Designing a nanobody against a phage tail assembly chaperone

The target is TAC, a phage tail assembly chaperone from Salibacterium. The site is largely helical, spanning residues 21 to 29 and 74 to 81, with neighboring loops around it.

Target sequence: MAKQGKITVNGQEYTVQHPGAMWYLELNDRHRASNGIPNQAPYARELIEEVVKQPKLSVEDFQEDILGLQEAVKAIERFLGERPNQGTTESDRGKGLETDSE

Starting nanobody: QVQLQESGGGLVQPGGSLRLSCAASGSTFSILAMGWYRQAPGKQRELVAAIFSGGGTDYADSVKGRFTISRDNAKNTVYLQMNSLKPEDTAVYYCTAVLFFSPTLYWGQGTQVTVSS

Modelled complex:
Amino acid sequence: MAKQGKITVNGQEYTVQHPGAMWYLELNDRHRASNGIPNQAPYARELIEEVVKQPKLSVEDFQEDILGLQEAVKAIERFLGERPNQGTTESDRGKGLETDSE
Amino acid sequence: QVQLQESGGGLVQPGGSLRLSCAASGSTFSILAMGWYRQAPGKQRELVAAIFSGGGTDYADSVKGRFTISRDNAKNTVYLQMNSLKPEDTAVYYCTAVLFFSPTLYWGQGTQVTVSS
């Protein structure tokens, strides 16, 4: 079962779920145009739709609030990069070598 | 901006093992995820293993149970331990990284892995 967490966007709390590291790298790979220019809008849409579980959140909910959308993506990415506690996720059991406090 | 340097590739017999390393330098505090792609001649590249900066890992079905991705955060280095190697694992292996707040994939130059008797 994938790990869940919480994020706050525009004062509203959302339940989020890790999408898996393979899925995340593939997301970044498939949202590049053939000329190498990133397709940021499809990236944000898919990221929000996959990671945010309850309440539902969509890119359309931000309308003209570009900063709010950017903050949502940032909050999701911080969640993805959070260091797990000892006892680790199922996919990470016994495989980590070290952690680094920064 | 990050730079990625792979090492550890080579020739190995079927059933053997190799350990690949990928050292990241530059803006490494910004790394959110790293992974390993591979590309065999005439084929499209495929992602085989990935890891988040916080330690969560995931694998392609074709390598689960045989490959292990891990990281050393102090060195900004990711490893791919490849066990029980098969001829179909022969490919150039590329390290990749995604930074926080950037949809851009960064790529290493690749390291050749050849599994042959």

Numbering is sequential along each chain and follows no antibody scheme. Nothing here is measured: every structure and every effect on binding is a computed prediction.

At the start, the nanobody's CDR1 lies against target Y24, CDR2 reaches around A21 and G81, CDR3 meets N28, P38 and E77, and the framework contacts M22 and D29. Each trial makes its mutations in the parent sequence, the best design so far, and is compared with it.

Trial 1 makes T57->S in CDR2 and F100->E in CDR3, and the calculation favors the pair. Position 57 has no steady contact in either form. F100 rests against target E77, whereas the glutamate only grazes it. The ring is evidently dispensable, but the contacts do not explain the gain. Both mutations enter the parent sequence.

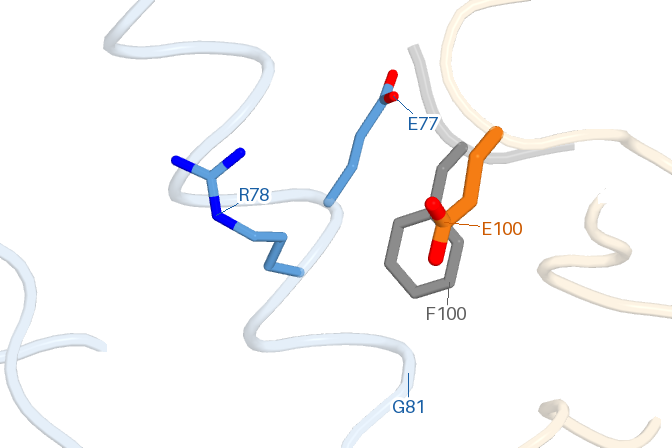
F100->E near target E77, R78 and G81, with the old side chain gray, the new one orange and the target blue. Dashes in these pictures mark polar contacts in a single prediction; only those that persist from model to model count as bonds in the text.

Trial 2, F52->I in CDR2 with T104->P in CDR3, is strongly disfavored. F52 lies against target H18, G20, A21, Y24 and L80, and the smaller isoleucine loses G20 and L80. Proline gives up a faint contact with target R32 and restricts the backbone. Either could be costly, and the parent sequence stays.

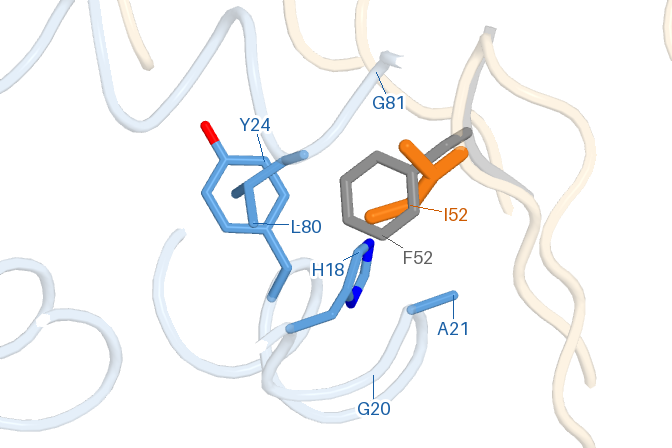
F52->I among target H18, G20, A21, Y24 and L80.

In trial 3, D58->I in CDR2 and P103->E in CDR3 are heavily disfavored together. In the parent sequence, D58 sits against target M22 and P103 against target P38. The variant cannot be placed reliably, so there are no new contacts to interpret.

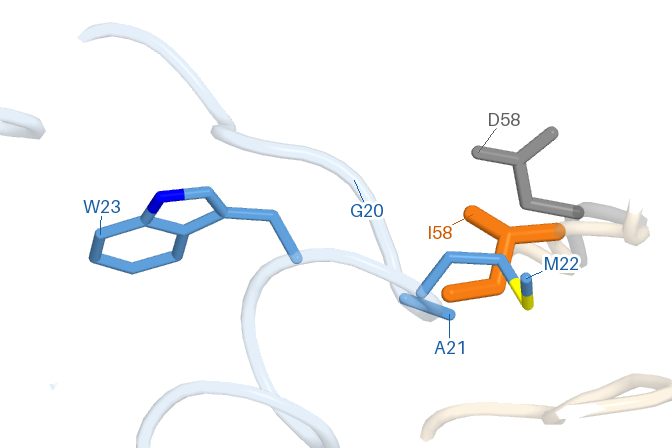
D58->I, laid onto the parent's pose, beside target A21 and M22.

Trial 4 tests P103->I, and the calculation is indifferent. Isoleucine keeps the contact with target P38 and extends to Q40 and Y43. There is room here, but filling it with hydrocarbon brings no predicted gain, so proline remains.

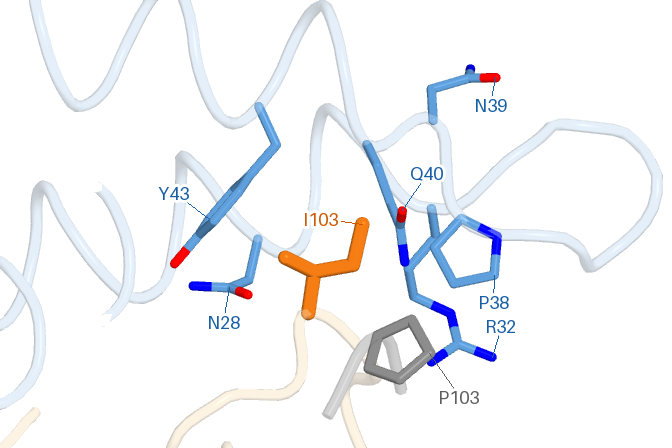
P103->I facing target P38, Q40 and Y43.

Trial 5 pairs V98->F and L99->Y in CDR3, which the calculation disfavors by a wide margin. V98 fits against target Y24 and N28, while L99 has no steady partner. No dependable binding pose emerges. A ring may be too large for the valine's space, though the tyrosine could also contribute.

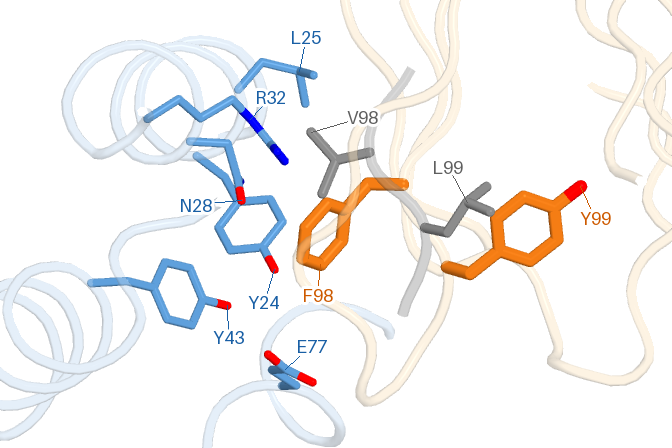
V98->F and L99->Y near target Y24, L25 and N28.

Trial 6 introduces V98->D and E100->K and is strongly disfavored. Again the pose is uncertain. Aspartate would put a charge against target Y24, where shedding its water is probably expensive. The charge reversal at 100, which only brushes target E77, cannot be judged separately.

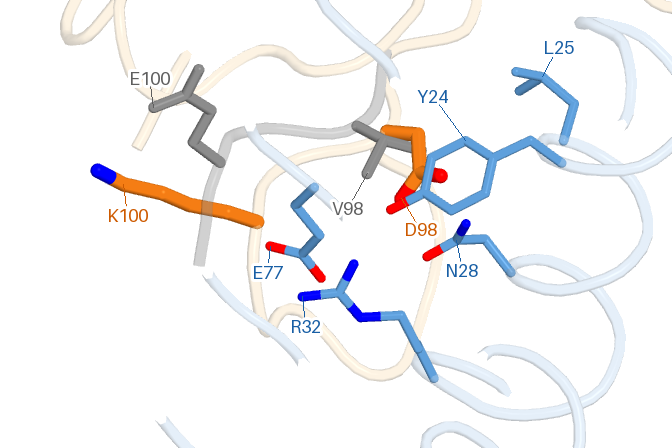
V98->D and E100->K, laid onto the parent's pose, near target Y24, N28 and E77.

Trial 7 makes F52->I alone, and the calculation disfavors it. Isoleucine retains target H18, A21 and L80 but loses G20 and Y24. The nanobody shifts, bringing its framework R45 near the like charge of target R32. A short, branched side chain seems a poor fit, and the larger loss in trial 2 suggests that T104->P adds its own cost.

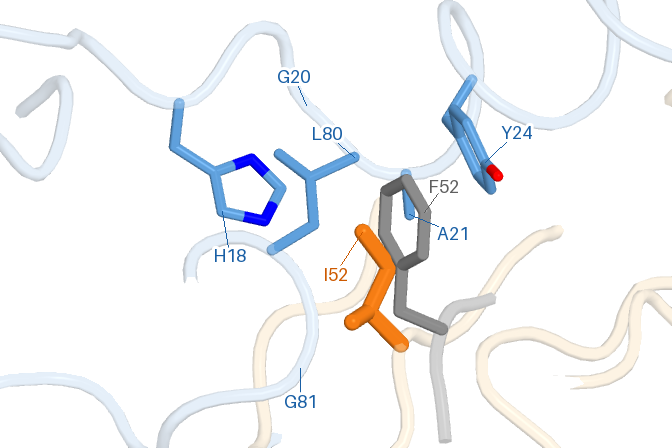
F52->I with target H18, A21, Y24 and L80.

Trial 8 combines L32->W in CDR1 with T104->P and is sharply disfavored. The nanobody's L32 nestles among target Y24, E77 and L80, and the variant has no trustworthy pose. Tryptophan may overfill that space, but the proline is also suspect.

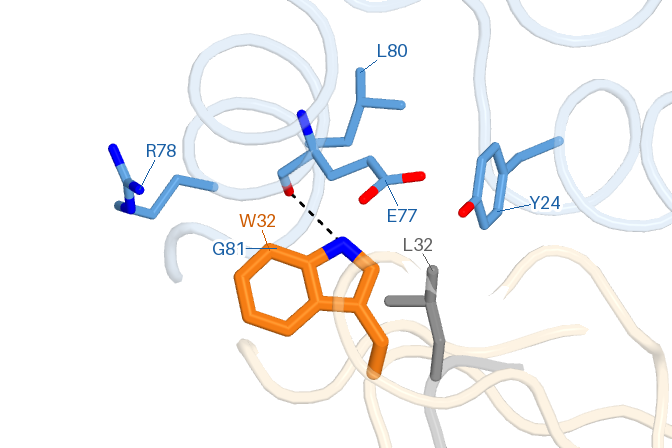
L32->W beside target Y24, E77 and L80.

For trial 9, L32->A with S53->Y in CDR2, the calculation is strongly unfavorable. Alanine loses all the leucine's contacts, while tyrosine, like serine, only skims target G81. The pose moves, and although V98 and P103 gain contacts, the nanobody's F101 loses its packing and backbone hydrogen bond with target E77. Removing the leucine plausibly loosens this edge, although the tyrosine may share the blame.

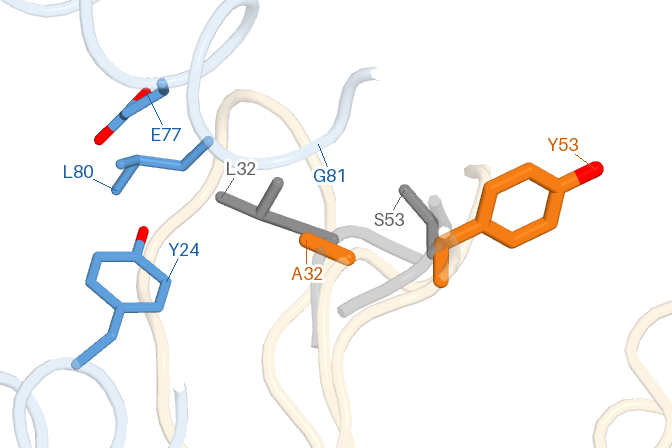
L32->A and S53->Y near target Y24, E77, L80 and G81.

Trial 10, G56->S in CDR2 with L99->D, is neither favored nor disfavored. Position 56 still just brushes target A21, and 99 remains away from the target, which probably explains why it accepts a charge. Elsewhere, contacts gained with target A21 and L25 accompany losses at K74, E77 and L80. Neither mutation is kept.

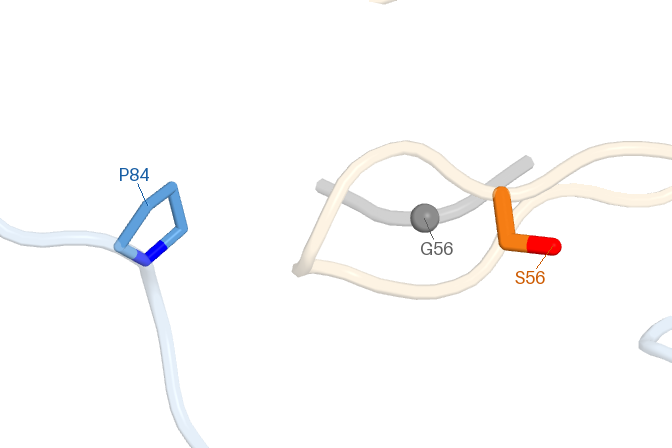
G56->S near target P84.

In trial 11, L32->F on its own is strongly disfavored. The leucine's fit against target Y24, E77 and L80 gives way to an unreliable pose. Both side chains are hydrophobic, so size and shape are the likely problem.

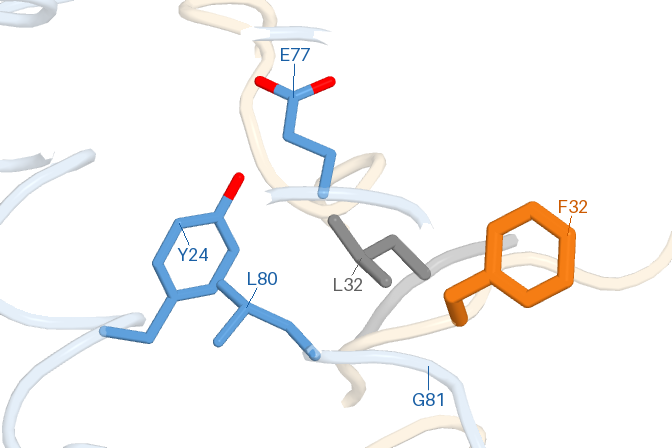
L32->F, laid onto the parent's pose, among target Y24, E77 and L80.

Trial 12 makes A50->S and F52->L in CDR2, and the calculation heavily disfavors them. The variant has no credible placement. A50 sits against the nonpolar target residues A21, M22 and L25, where a hydroxyl may go unsatisfied, and leucine may not cover the ring's surface. Their effects cannot be separated.

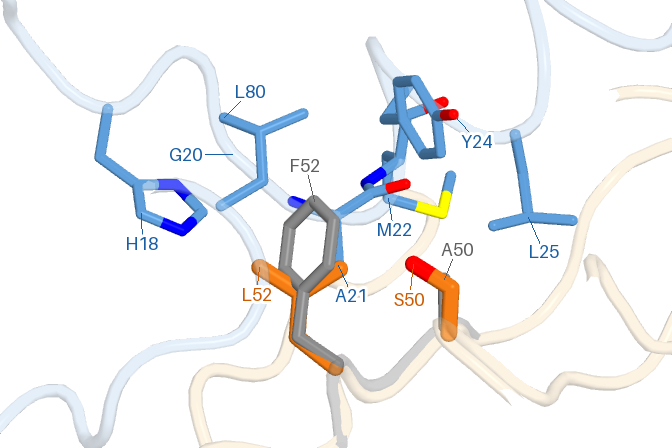
A50->S and F52->L, laid onto the parent's pose, near target A21, M22, Y24 and L25.

Trial 13, T104->Q, comes out about level. A glancing contact with target R32 becomes equally light contact with target I37 and P38. The position appears peripheral, and threonine stays.

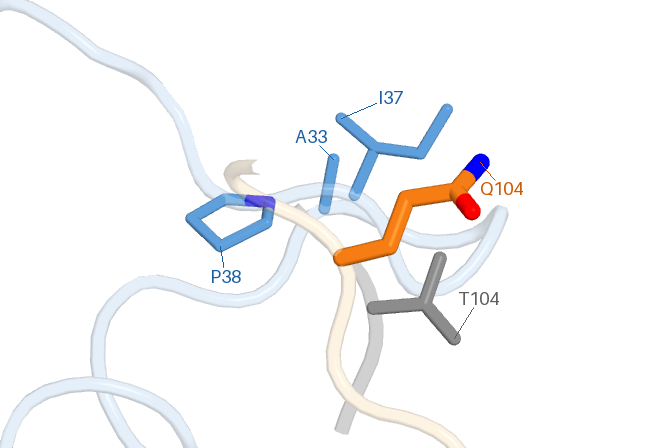
T104->Q near target I37 and P38.

Trial 14 joins A33->V in CDR1 with F101->W and is disfavored. Valine adds target L25 to its contact with Y24. Tryptophan keeps the backbone hydrogen bond to target E77 but loses the phenylalanine's packing on K74, E77 and R78. The nanobody's L32 and V98 also lose contacts, suggesting that the added bulk unsettles neighboring residues.

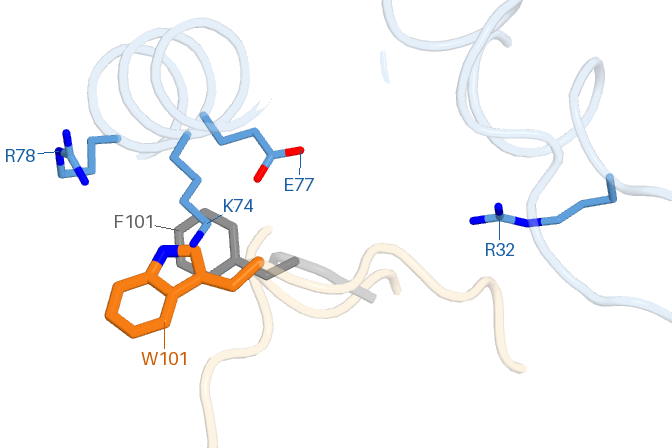
F101->W beside target K74, E77 and R78.

In trial 15, F52->M is favored by the calculation. Methionine holds target H18, A21, Y24 and L80, giving up only G20. The nanobody's A33 gains target L25 while its L32 loses L80. Unlike isoleucine, this long, unbranched chain reaches both Y24 and L80, and it may adapt to the surface better than a rigid ring. M52 joins the parent sequence.

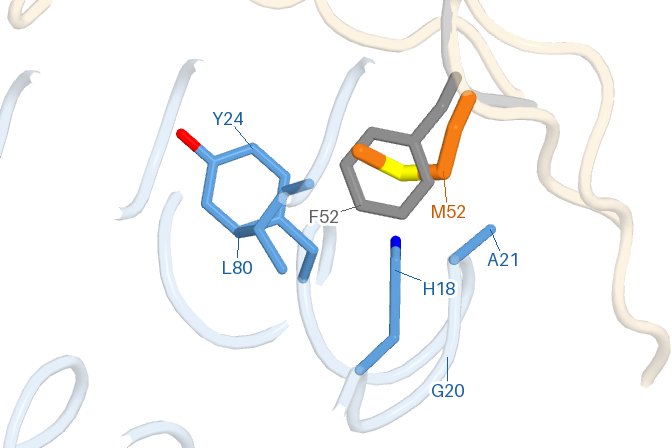
F52->M among target H18, A21, Y24 and L80.

Trial 16 tries A33->V with G54->K in CDR2, a combination the calculation disfavors. Valine adds target A21, but the glycine's backbone hydrogen bond to target G81 disappears, and lysine merely grazes G81 through P84. As the pose shifts, the nanobody's S53 loses its own bond to G81, and A50 and M52 lose packing. Glycine may permit this close approach, though the valine could also disturb it.

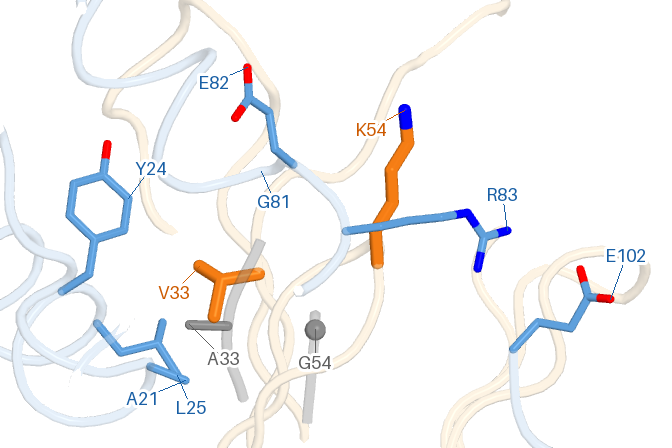
A33->V and G54->K near target A21, Y24, L25 and G81.

Trial 17, G56->I with P103->N, is favored. Where glycine hardly meets the target, isoleucine lies against K3, H18 and P84. The proline has no steady contact in this parent sequence, whereas asparagine packs against target P38 and Y43 and hydrogen bonds to Q40. The nanobody's D58 also gains target A21. Either new patch could account for the gain, and both mutations are carried forward.

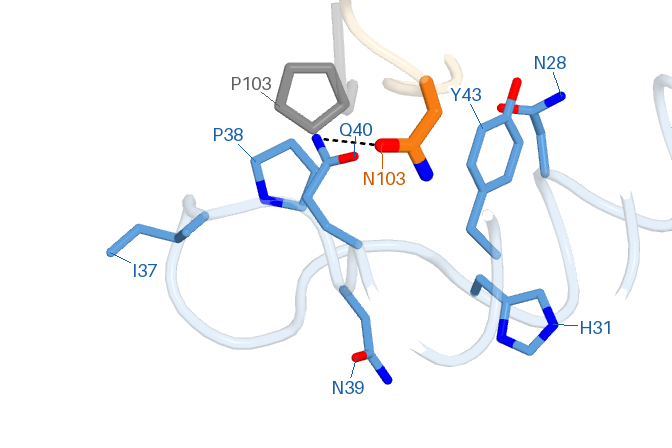
P103->N facing target P38, Q40 and Y43.

Trial 18 makes I56->G and N103->L and is disfavored. Glycine gives up the contacts with target K3, H18 and P84. Leucine covers target P38, N39, Q40 and Y43 but cannot form the hydrogen bond. The nanobody's D58 also loses its packing on target A21 and its bond to the M22 backbone. Since proline and isoleucine fare alike at 103, losing I56 may be the larger cost.

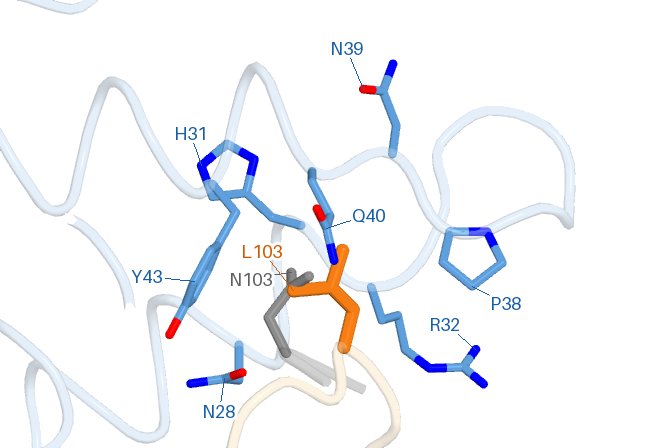
N103->L beside target P38, N39, Q40 and Y43.

Trial 19, V98->T with N103->P, leaves the calculation essentially unmoved. Threonine, shaped like valine, keeps target Y24 and N28 and adds a hydrogen bond to N28. Proline packs against target P38, Q40 and Y43 without the bond to Q40. The mutations may offset each other, or both may matter little. The parent sequence is retained.

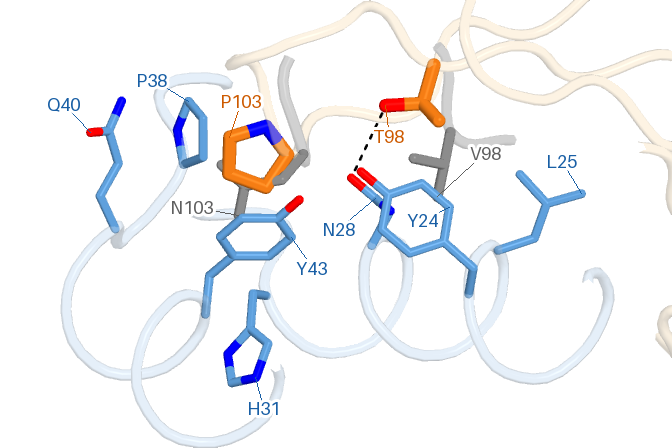
V98->T and N103->P near target Y24, N28, P38 and Q40.

The best design overall comes from trial 17 and carries F52->M, G56->I, T57->S, F100->E and P103->N. The calculation favors it strongly over the start, and its predicted interface is confident.

Final nanobody: QVQLQESGGGLVQPGGSLRLSCAASGSTFSILAMGWYRQAPGKQRELVAAIMSGGISDYADSVKGRFTISRDNAKNTVYLQMNSLKPEDTAVYYCTAVLEFSNTLYWGQGTQVTVSS

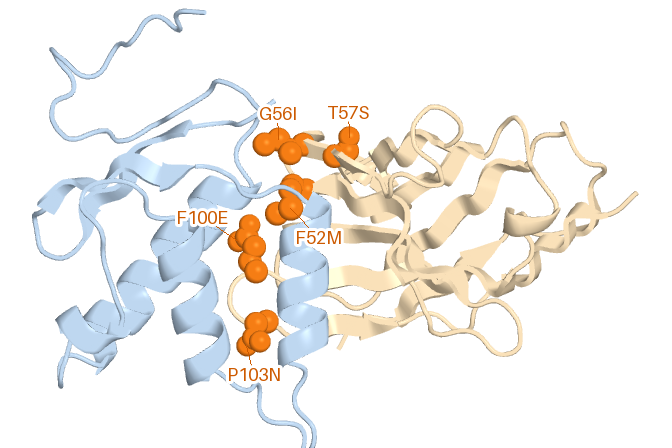
The final complex, with the target pale blue, the nanobody pale orange and the side chains that differ from the start as orange spheres.

The predictions favor a closely fitted nonpolar core over target A21, Y24, L25 and L80. On the nanobody, that means leucine at 32, alanine at 33 and 50, flexible methionine at 52, and a compact valine, or possibly threonine, at 98. Phenylalanine at 101 lies along target K74, E77 and R78, and isoleucine at 56 extends the interface toward K3, H18 and P84.

Around that core, the favored design hydrogen bonds from S53 and G54 to target G81, from D58 to the backbone of target A21 and M22, and from Y37 to target D29. Position 103 suits asparagine but is fairly permissive, while 99 and 100 can accept acidic residues. The predictions argue most directly against phenylalanine at 32 and isoleucine at 52. With less certainty, because these mutations come only in pairs, they also discourage bulk or charge at 98, larger side chains at 33, 54 and 101, and proline at 104.